# Substitutions in a minibinder against HypA

The target was the hydrogenase maturation factor HypA from Methanosarcina, and the binder was a 72-residue minibinder.

Target sequence: MHEYSIACEIFEQVIETAKVHGALEVRHVTLEMGRLSHTNPEQLSFCFKAIAEGSIAENAEFIVETIPPSLECECGYTGTVDETQIGKNDELQSELLEYIAALECPVCGKNARIIGGRELIVKSIEIETEVEQ

Starting binder sequence: GRRWRRFFFIGPDDDEARFYREAANDDGEVVFIAPRPYERAALRYARALRRRGVRARVLRWVGRRWVEVPVQ

This is the structural model for those sequences.
Amino acid sequence: MHEYSIACEIFEQVIETAKVHGALEVRHVTLEMGRLSHTNPEQLSFCFKAIAEGSIAENAEFIVETIPPSLECECGYTGTVDETQIGKNDELQSELLEYIAALECPVCGKNARIIGGRELIVKSIEIETEVEQ
Amino acid sequence: GRRWRRFFFIGPDDDEARFYREAANDDGEVVFIAPRPYERAALRYARALRRRGVRARVLRWVGRRWVEVPVQ
């Protein structure tokens, strides 16, 4: 239900953009999804494809790019969380949250503040249109 | 004939290097859609792509409409 509702919103943005620009077909949709968004990319993709059936986006490739969390410190440091130590599968989500909650600035050692990683946005779409002369 | 177009939705976290990596392949066109606060950034991105021979345009996002912004 959560992913289905999000997929509907994404589909509406994609279709509105495509139709206003005279699209014959949507070829690509790229979504940026933060690791802290609490959203399953495989479920989101499945929902989008189901919603897109019968539309000009029916055969679109739906690509989800994950965004690592980012942090900032009062000392001026900014950077992304190194996710190579946390693993790549979903069973490590609780460990990721605990790791982030304990984050210390690599420069000064104080607590860092999370400033990114919750994004869930359409990054780009690619459409096929009729070329005017 | 048919052509593809790729639309990028410009926000506060975008940077120019990212658009070079994701710029149009083949003979496609790149369109940057930007709200007014990000219009100057979008123009900068479009000019950079044009220097590389990529067709690029900028549209200002105004509610439910887009208005083309000339790229020098």
């Amino acid at each position: 239900m959560h992913e289905y509702s999000i997929a509907c919103e994404i589909f509406e943005q994609v279709i509105e953009t495509a139709k206003v620009h005279g699209a014959l077909e949507v070829r690509h949709v790229t979504l940026e999804m933060g690791r802290l968004s609490h959203t399953n990319p495989e479920q989101l993709s499945f929902c989008f494809k189901a919603i897109a059936e019968g539309s000009i986006a029916e055969n679109a490739e739906f690509i989800v790019e994950t965004i690592p969390p980012s942090l900032e410190c009062e000392c001026g440091y900014t950077g992304t969380v190194d996710e190579t130590q946390i693993g790549k599968n979903d069973e490590l989500q609780s460990e990721l949250l605990e790791y982030i909650a304990a984050l210390e600035c690599p420069v000064c050692g104080k607590n860092a503040r999370i400033i990114g990683g919750r994004e869930l946005i359409v990054k780009s779409i690619e459409i096929e249109t009729e070329v005017e002369q | 004939g048919r052509r593809w177009r790729r639309f990028f939705f410009i926000g506060p976290d975008d940077d120019e290097a990212r658009f070079y990596r994701e710029a149009a392949n083949d003979d496609g066109e790149v369109v940057f859609i930007a709200p007014r606060p990000y219009e100057r950034a979008a123009l900068r991105y479009a000019r950079a792509l044009r220097r590389r021979g990529v067709r690029a345009r900028v549209l200002r996002w105004v509610g439910r409409r887009w208005v083309e912004v000339p790229v020098q």

All structures and outcomes were computed, so statements about binding reflect predicted interface quality and were never tested by experiment.

The site centred on a target strand running from Val122 to Glu130, followed by Val131 in a loop. The binder's first strand paired with it through backbone hydrogen bonds. Side chains along a strand point to alternate faces, and here one face lay toward a target helix bearing Thr17, Val20 and His21, while the other met target Ser124, Glu126 and Glu128. Each trial made substitutions in the best binder so far, called the parent, and was judged against it.

Trial 1. Arg2Ile/Phe9Val altered both ends of the binder's first strand. Arg2 had touched target Leu24 and formed a salt bridge with Glu128, while Phe9 had rested on target Val122 and shared a backbone hydrogen bond with Lys123. So edited, the binder was predicted to bind less strongly. No reliable pose emerged, and neither substitution could be blamed separately.

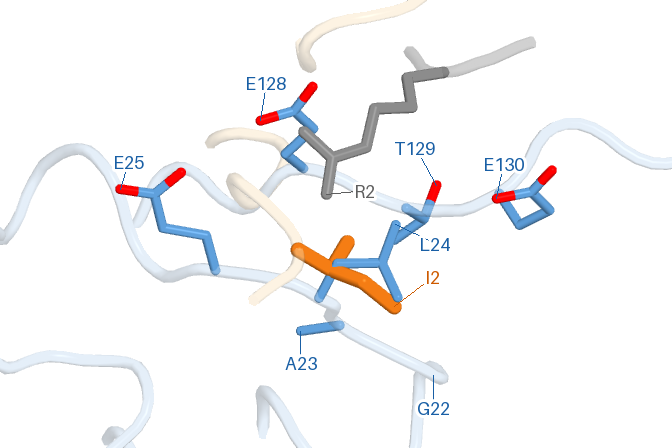
Arg2Ile overlaid on the parent's pose, with the old side chain gray, the new one orange and target residues, including Leu24, Glu25 and Glu128, blue. The close-ups each come from a single predicted structure, whose polar contacts are dashed; some don't hold up in repeat predictions, and the text doesn't count them.

Trial 2. Arg18Asn changed a residue of the binder's first helix that had formed a salt bridge with target Glu32 and lain against the like-charged Lys123. Here the substitution lowered predicted binding. The variant could not be placed with confidence, but a short, neutral asparagine probably could not replace arginine's reach toward the target's acidic side chains.

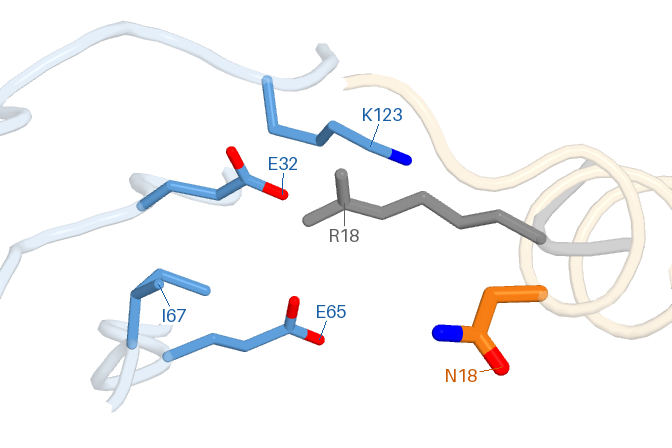
Arg18Asn overlaid on the parent's pose, near target Glu32, Glu65 and Lys123.

Trial 3. Arg3Met/Arg6Ala replaced two arginines of the first strand. Arg3 had hydrogen-bonded to the backbone of target Thr129 and touched Val131, and Arg6 had formed a salt bridge with target Glu126. Modelled binding moved downward relative to the parent. The pose was uncertain, and loss of the salt bridge was a plausible cause that the paired substitution could not isolate.

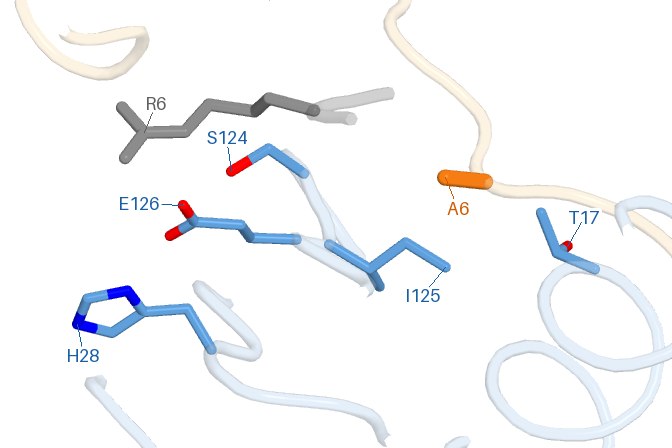
Arg6Ala overlaid on the parent's pose, near target His28, Ser124 and Glu126.

Trial 4. Arg6Glu/Arg18Asn exchanged the binder's salt-bridge partners for target Glu126 and Glu32, respectively. In the computational screen, the pair was predicted to weaken binding, and it gave no dependable pose. A glutamate at position 6 might have repelled target Glu126, although Arg18Asn had already been unfavorable alone.

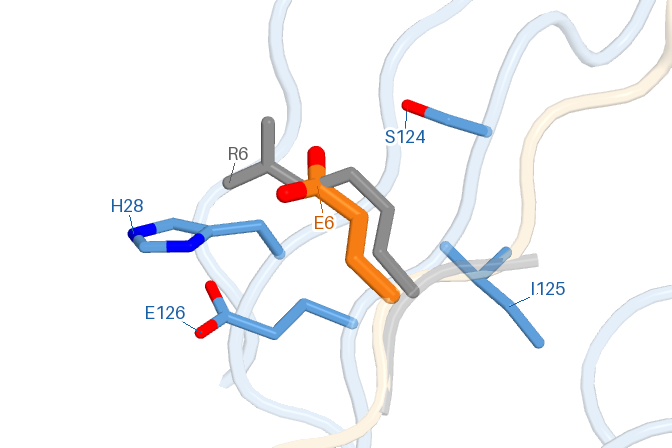
Arg6Glu with target His28, Ser124, Ile125 and Glu126.

Trial 5. Phe9Asn put a small polar amide in place of the ring that had rested on target Val122. This pushed predicted binding downward. The new contacts could not be assigned, but asparagine presumably offered too little nonpolar surface to cover the valine.

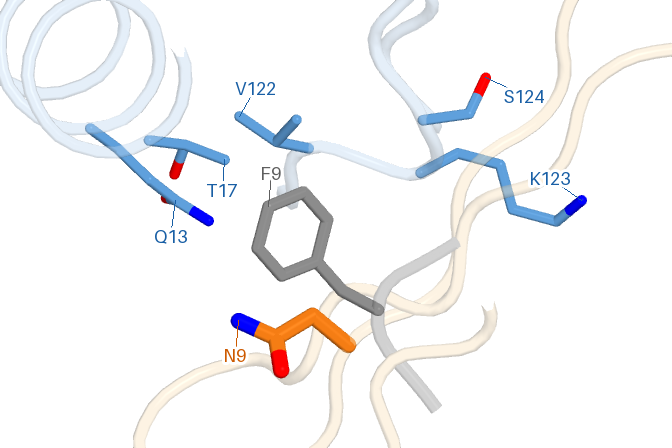
Phe9Asn overlaid on the parent's pose, near target Gln13, Val122 and Lys123.

Trial 6. Arg18Gln/Ile33Tyr changed the helix residue paired with target Glu32 and a second-strand residue that had only grazed target Thr17. With these substitutions, the binder was expected to hold the target less strongly. Its placement was unresolved. Loss of the positive charge would fit trial 2, but the bulkier tyrosine could also have contributed.

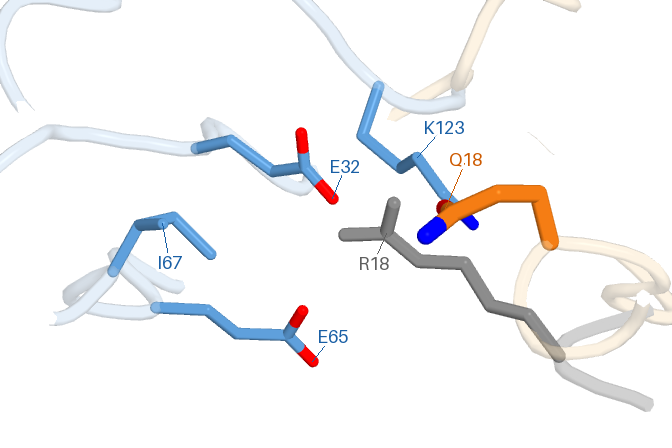
Arg18Gln overlaid on the parent's pose, near target Glu32, Glu65 and Lys123.

Trial 7. Phe9Ala trimmed the side chain lying against target Val122 to a methyl group. Here the substitution lowered computed binding and left no trustworthy pose. Alanine is nonpolar and can make the same backbone hydrogen bonds, so the result suggested that the ring itself mattered.

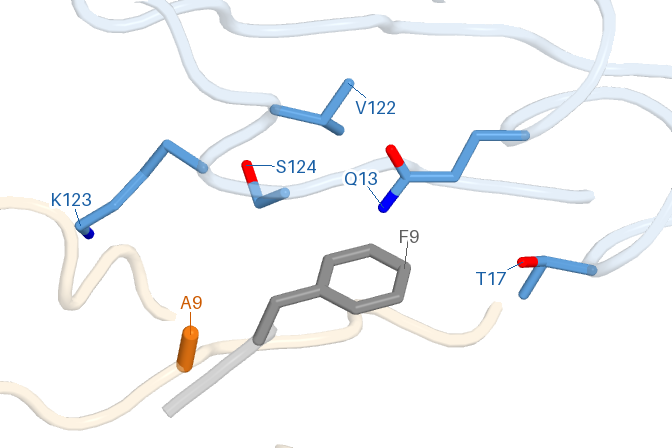
Phe9Ala overlaid on the parent's pose, near target Thr17, Val122 and Lys123.

Trial 8. Arg5Pro fell in the middle of the first strand, where Arg5 had leaned on target Ile127 and hydrogen-bonded with its backbone. In the model, binding moved downward from the parent's level, and no clear pose was found. Proline lacks an amide hydrogen and restricts the backbone, so it probably disrupted the pairing of the strands.

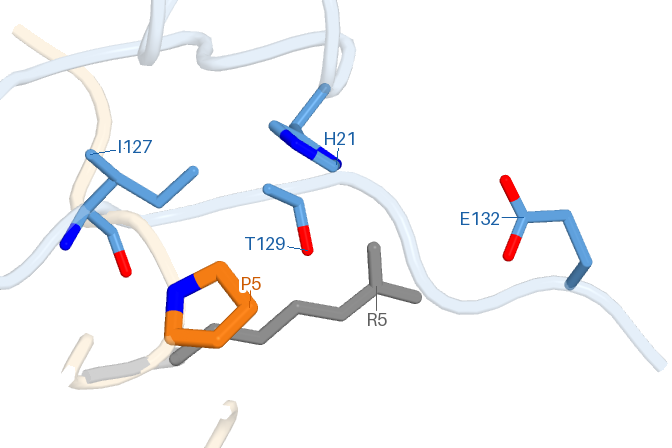
Arg5Pro overlaid on the parent's pose, near target His21, Ile127 and Thr129.

Trial 9. Trp4Arg replaced a first-strand indole that had lain against target Glu126. The substitution was predicted to strengthen binding greatly, and the variant became the parent. Arg4 itself showed only a close approach to the like-charged target Arg27. Elsewhere, binder Arg6 settled against target Glu126, and binder Phe9 gained packing and a hydrogen bond with target Lys123. Binder Asp13 and Arg18 drew away from the like charges of target Glu119 and Lys123, respectively. Arginine may have suited the acidic surroundings of target Glu126 and Glu128 better than tryptophan, but its own contacts did not explain the gain.

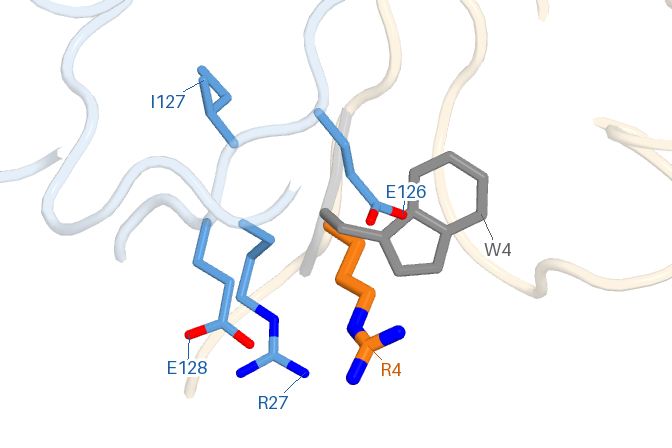
Trp4Arg with target Arg27, Glu126, Ile127 and Glu128.

Trial 10. Arg3Tyr changed a residue that, in the new parent, had paired with the backbone of target Thr129. The substitution pushed modelled binding downward. Tyr3 kept that pairing, added a hydrogen bond to Thr129 and touched target Val131, while binder Arg18 again approached target Lys123. That repulsion may have played a part, since the local contacts did not account for the decline.

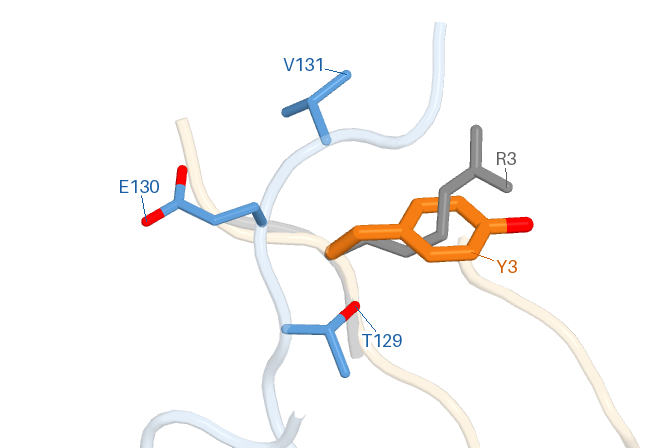
Arg3Tyr with target Thr129, Glu130 and Val131.

Trial 11. Phe9Glu introduced a carboxylate where the ring now contacted target Val122, Lys123 and Ile125. Edited this way, the binder was predicted to bind far less strongly. No reliable pose remained. Placing a charge against valine and isoleucine probably cost more than any attraction to the lysine could repay.

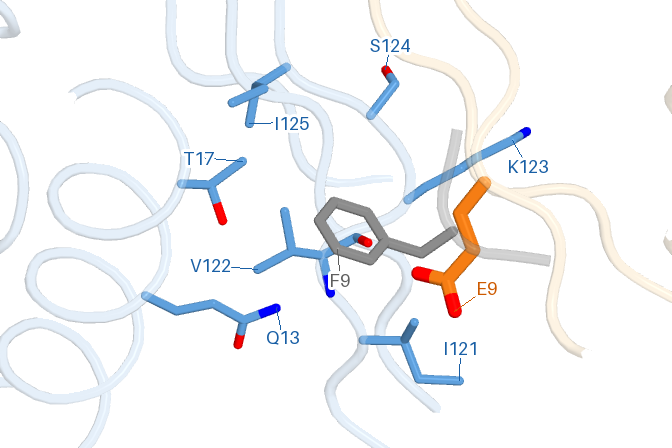
Phe9Glu with target residues including Val122, Lys123 and Ile125.

Trial 12. Phe9Ile exchanged the same ring, with its contacts to target Val122, Lys123 and Ile125, for a branched aliphatic side chain. Here the substitution lowered predicted binding sharply, and the binder's position was uncertain. Hydrophobicity alone was apparently insufficient. Taken together, the variants at position 9 pointed to a need for phenylalanine's size and flat shape.

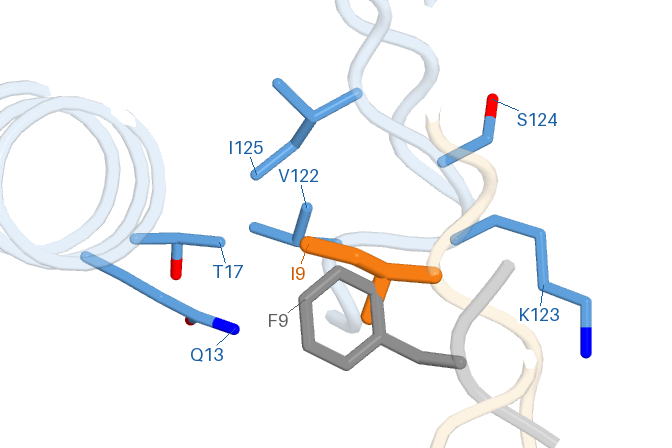
Phe9Ile overlaid on the parent's pose, near target Val122, Lys123 and Ile125.

Trial 13. Arg3Gln/Phe8Asp altered the backbone partner of target Thr129 and a first-strand ring that had covered target Ser124. Relative to the parent, computed binding moved far downward, with no dependable pose. Aspartate offers little packing surface and is a poor strand former, which may have mattered, but its effect was not separated from that of Gln3.

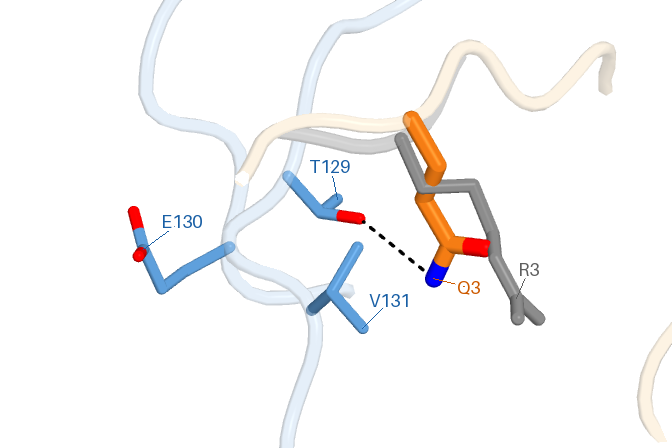
Arg3Gln with target Thr129, Glu130 and Val131.

Trial 14. Phe8Ile changed only the residue covering target Ser124. In the screen, it was predicted to weaken binding. Ile8 merely brushed target Lys123 and Ser124, and binder Arg18 came near the like charge of Lys123. Because isoleucine suits strands well, reduced packing was a likelier cause than a disturbed backbone.

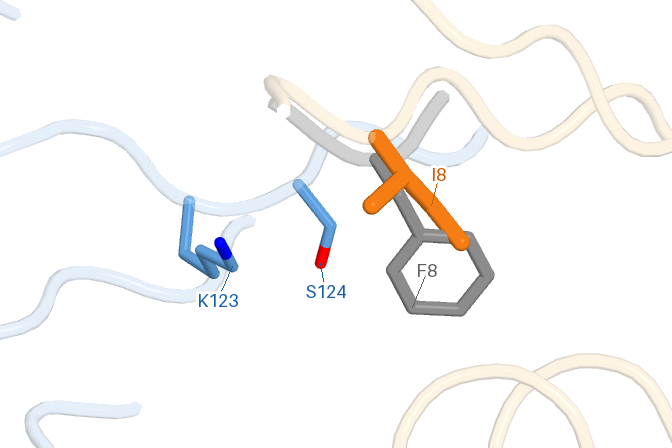
Phe8Ile with target Lys123 and Ser124.

Trial 15. Arg2His replaced a side chain that, in this parent, had touched target Leu24 and Glu128 and formed salt bridges with Glu25 and Glu128. The change pushed predicted binding steeply downward. The variant could not be confidently placed. Histidine, shorter and mostly uncharged, probably gave up the salt bridges without supplying a useful interaction in return.

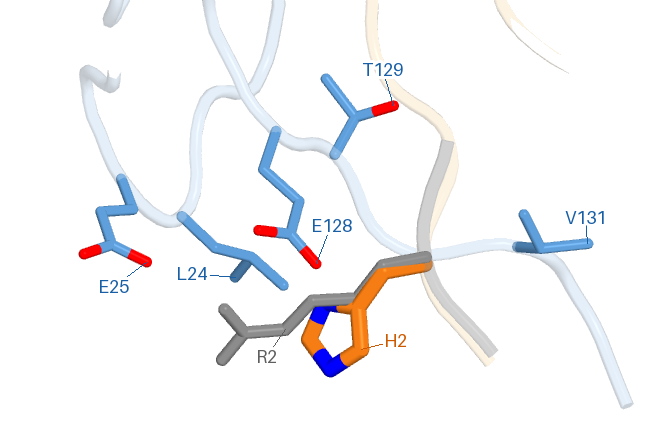
Arg2His with target residues including Leu24, Glu25 and Glu128.

Trial 16. Arg2Thr/Arg5Thr replaced the same partner of target Glu25 and Glu128, along with Arg5, which had paired with target Ile127 and hydrogen-bonded to the backbone of His21. With both substitutions, the binder was predicted to bind more strongly, and it became the parent. Thr2 hydrogen-bonded to target Glu128 and lay against it and Thr129, while Thr5 kept the packing and backbone pairing with Ile127. Binder Arg4, Phe7 and Leu59 gained contact with target Glu126, Ile125 and His21, respectively. Threonine's preference for strands may have steadied the pairing enough to outweigh the lost salt bridges, though neither substitution could be credited alone.

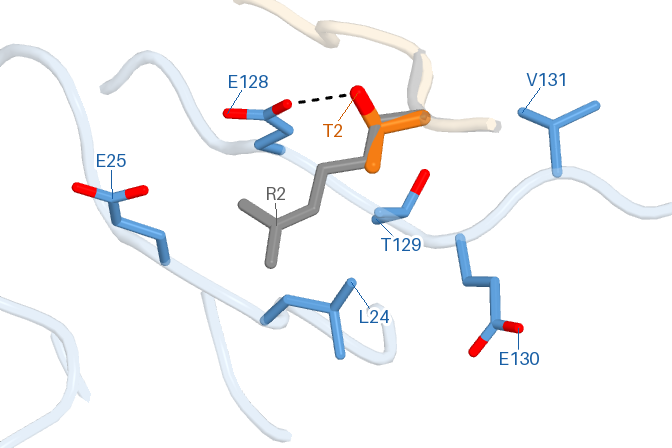
Arg2Thr with target residues including Leu24, Glu25, Glu128 and Thr129.

Trial 17. Phe19Ala removed a ring in the binder's first helix that had made only glancing contact with target Lys123. Here the substitution lowered modelled binding. Ala19 had no persistent contact with the target, binder Phe7 lost its packing against target Ile125, and binder Asp13 approached the like-charged target Glu119. The ring may have acted indirectly, by supporting the fold behind the interface.

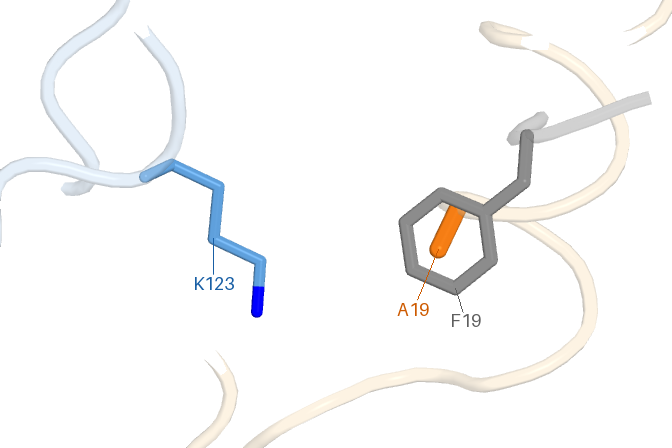
Phe19Ala with target Lys123.

Trial 18. Thr5Ile changed the residue that had rested on target Ile127 and paired with its backbone. Predicted binding moved upward relative to the parent, and the substitution was kept. Ile5 preserved both interactions and also reached target Thr129. Binder Arg3 traded a hydrogen bond to Thr129 for packing while keeping its backbone pairing, and binder Arg4 lost contact with target Glu126. Isoleucine shares threonine's strand-favoring branching, and its larger nonpolar surface probably fitted better beside Ile127.

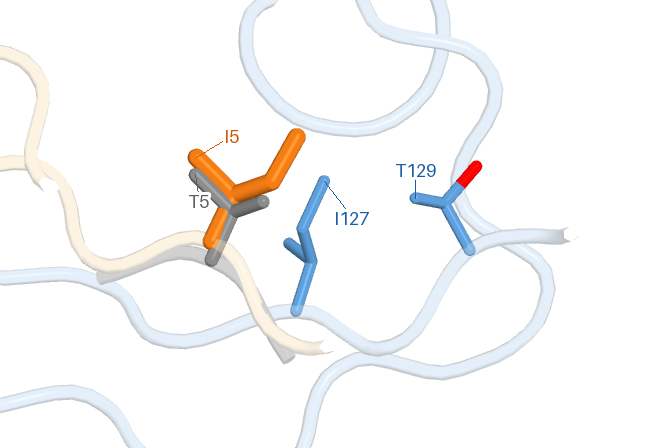
Thr5Ile with target Ile127 and Thr129.

The best design was the product of trial 18. It carried Arg2Thr/Trp4Arg/Arg5Ile relative to the start, had a confidently modelled interface and was predicted to bind far better than the starting binder.

Final binder sequence: GTRRIRFFFIGPDDDEARFYREAANDDGEVVFIAPRPYERAALRYARALRRRGVRARVLRWVGRRWVEVPVQ

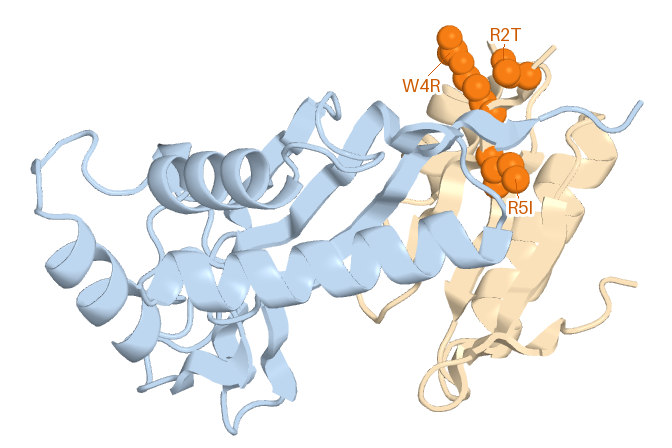
The final complex, with the target pale blue, the binder pale orange and the side chains that differ from the start shown as orange spheres.

The predictions favored a binder that paired its first strand with the target's, with binder positions 1, 3, 5, 7 and 9 hydrogen-bonding to the backbones of target Val131, Thr129, Ile127, Ile125 and Lys123, respectively. Along the face toward the target helix, they favored substantial nonpolar side chains: isoleucine at position 5 against target Ile127 and Thr129, and phenylalanine at position 9 against target Val122, Lys123 and Ile125. Binder Phe7 and Trp66 contacted the helix itself, but were never varied.

On the other face, the preferred binder had Phe8 over target Ser124, arginine rather than tryptophan at position 4, and Arg6 in a salt bridge with target Glu126. Its Thr2 hydrogen-bonded to target Glu128, although the evidence for both Thr2 and Arg6 came only from paired substitutions. In the binder's helix, the predictions favored keeping Phe19 and Arg18, which paired with target Glu65 in the final model. They argued against proline within the pairing strand, histidine at position 2, tyrosine at position 3, a neutral amide at position 18, and smaller or acidic replacements for the rings at positions 8 and 9.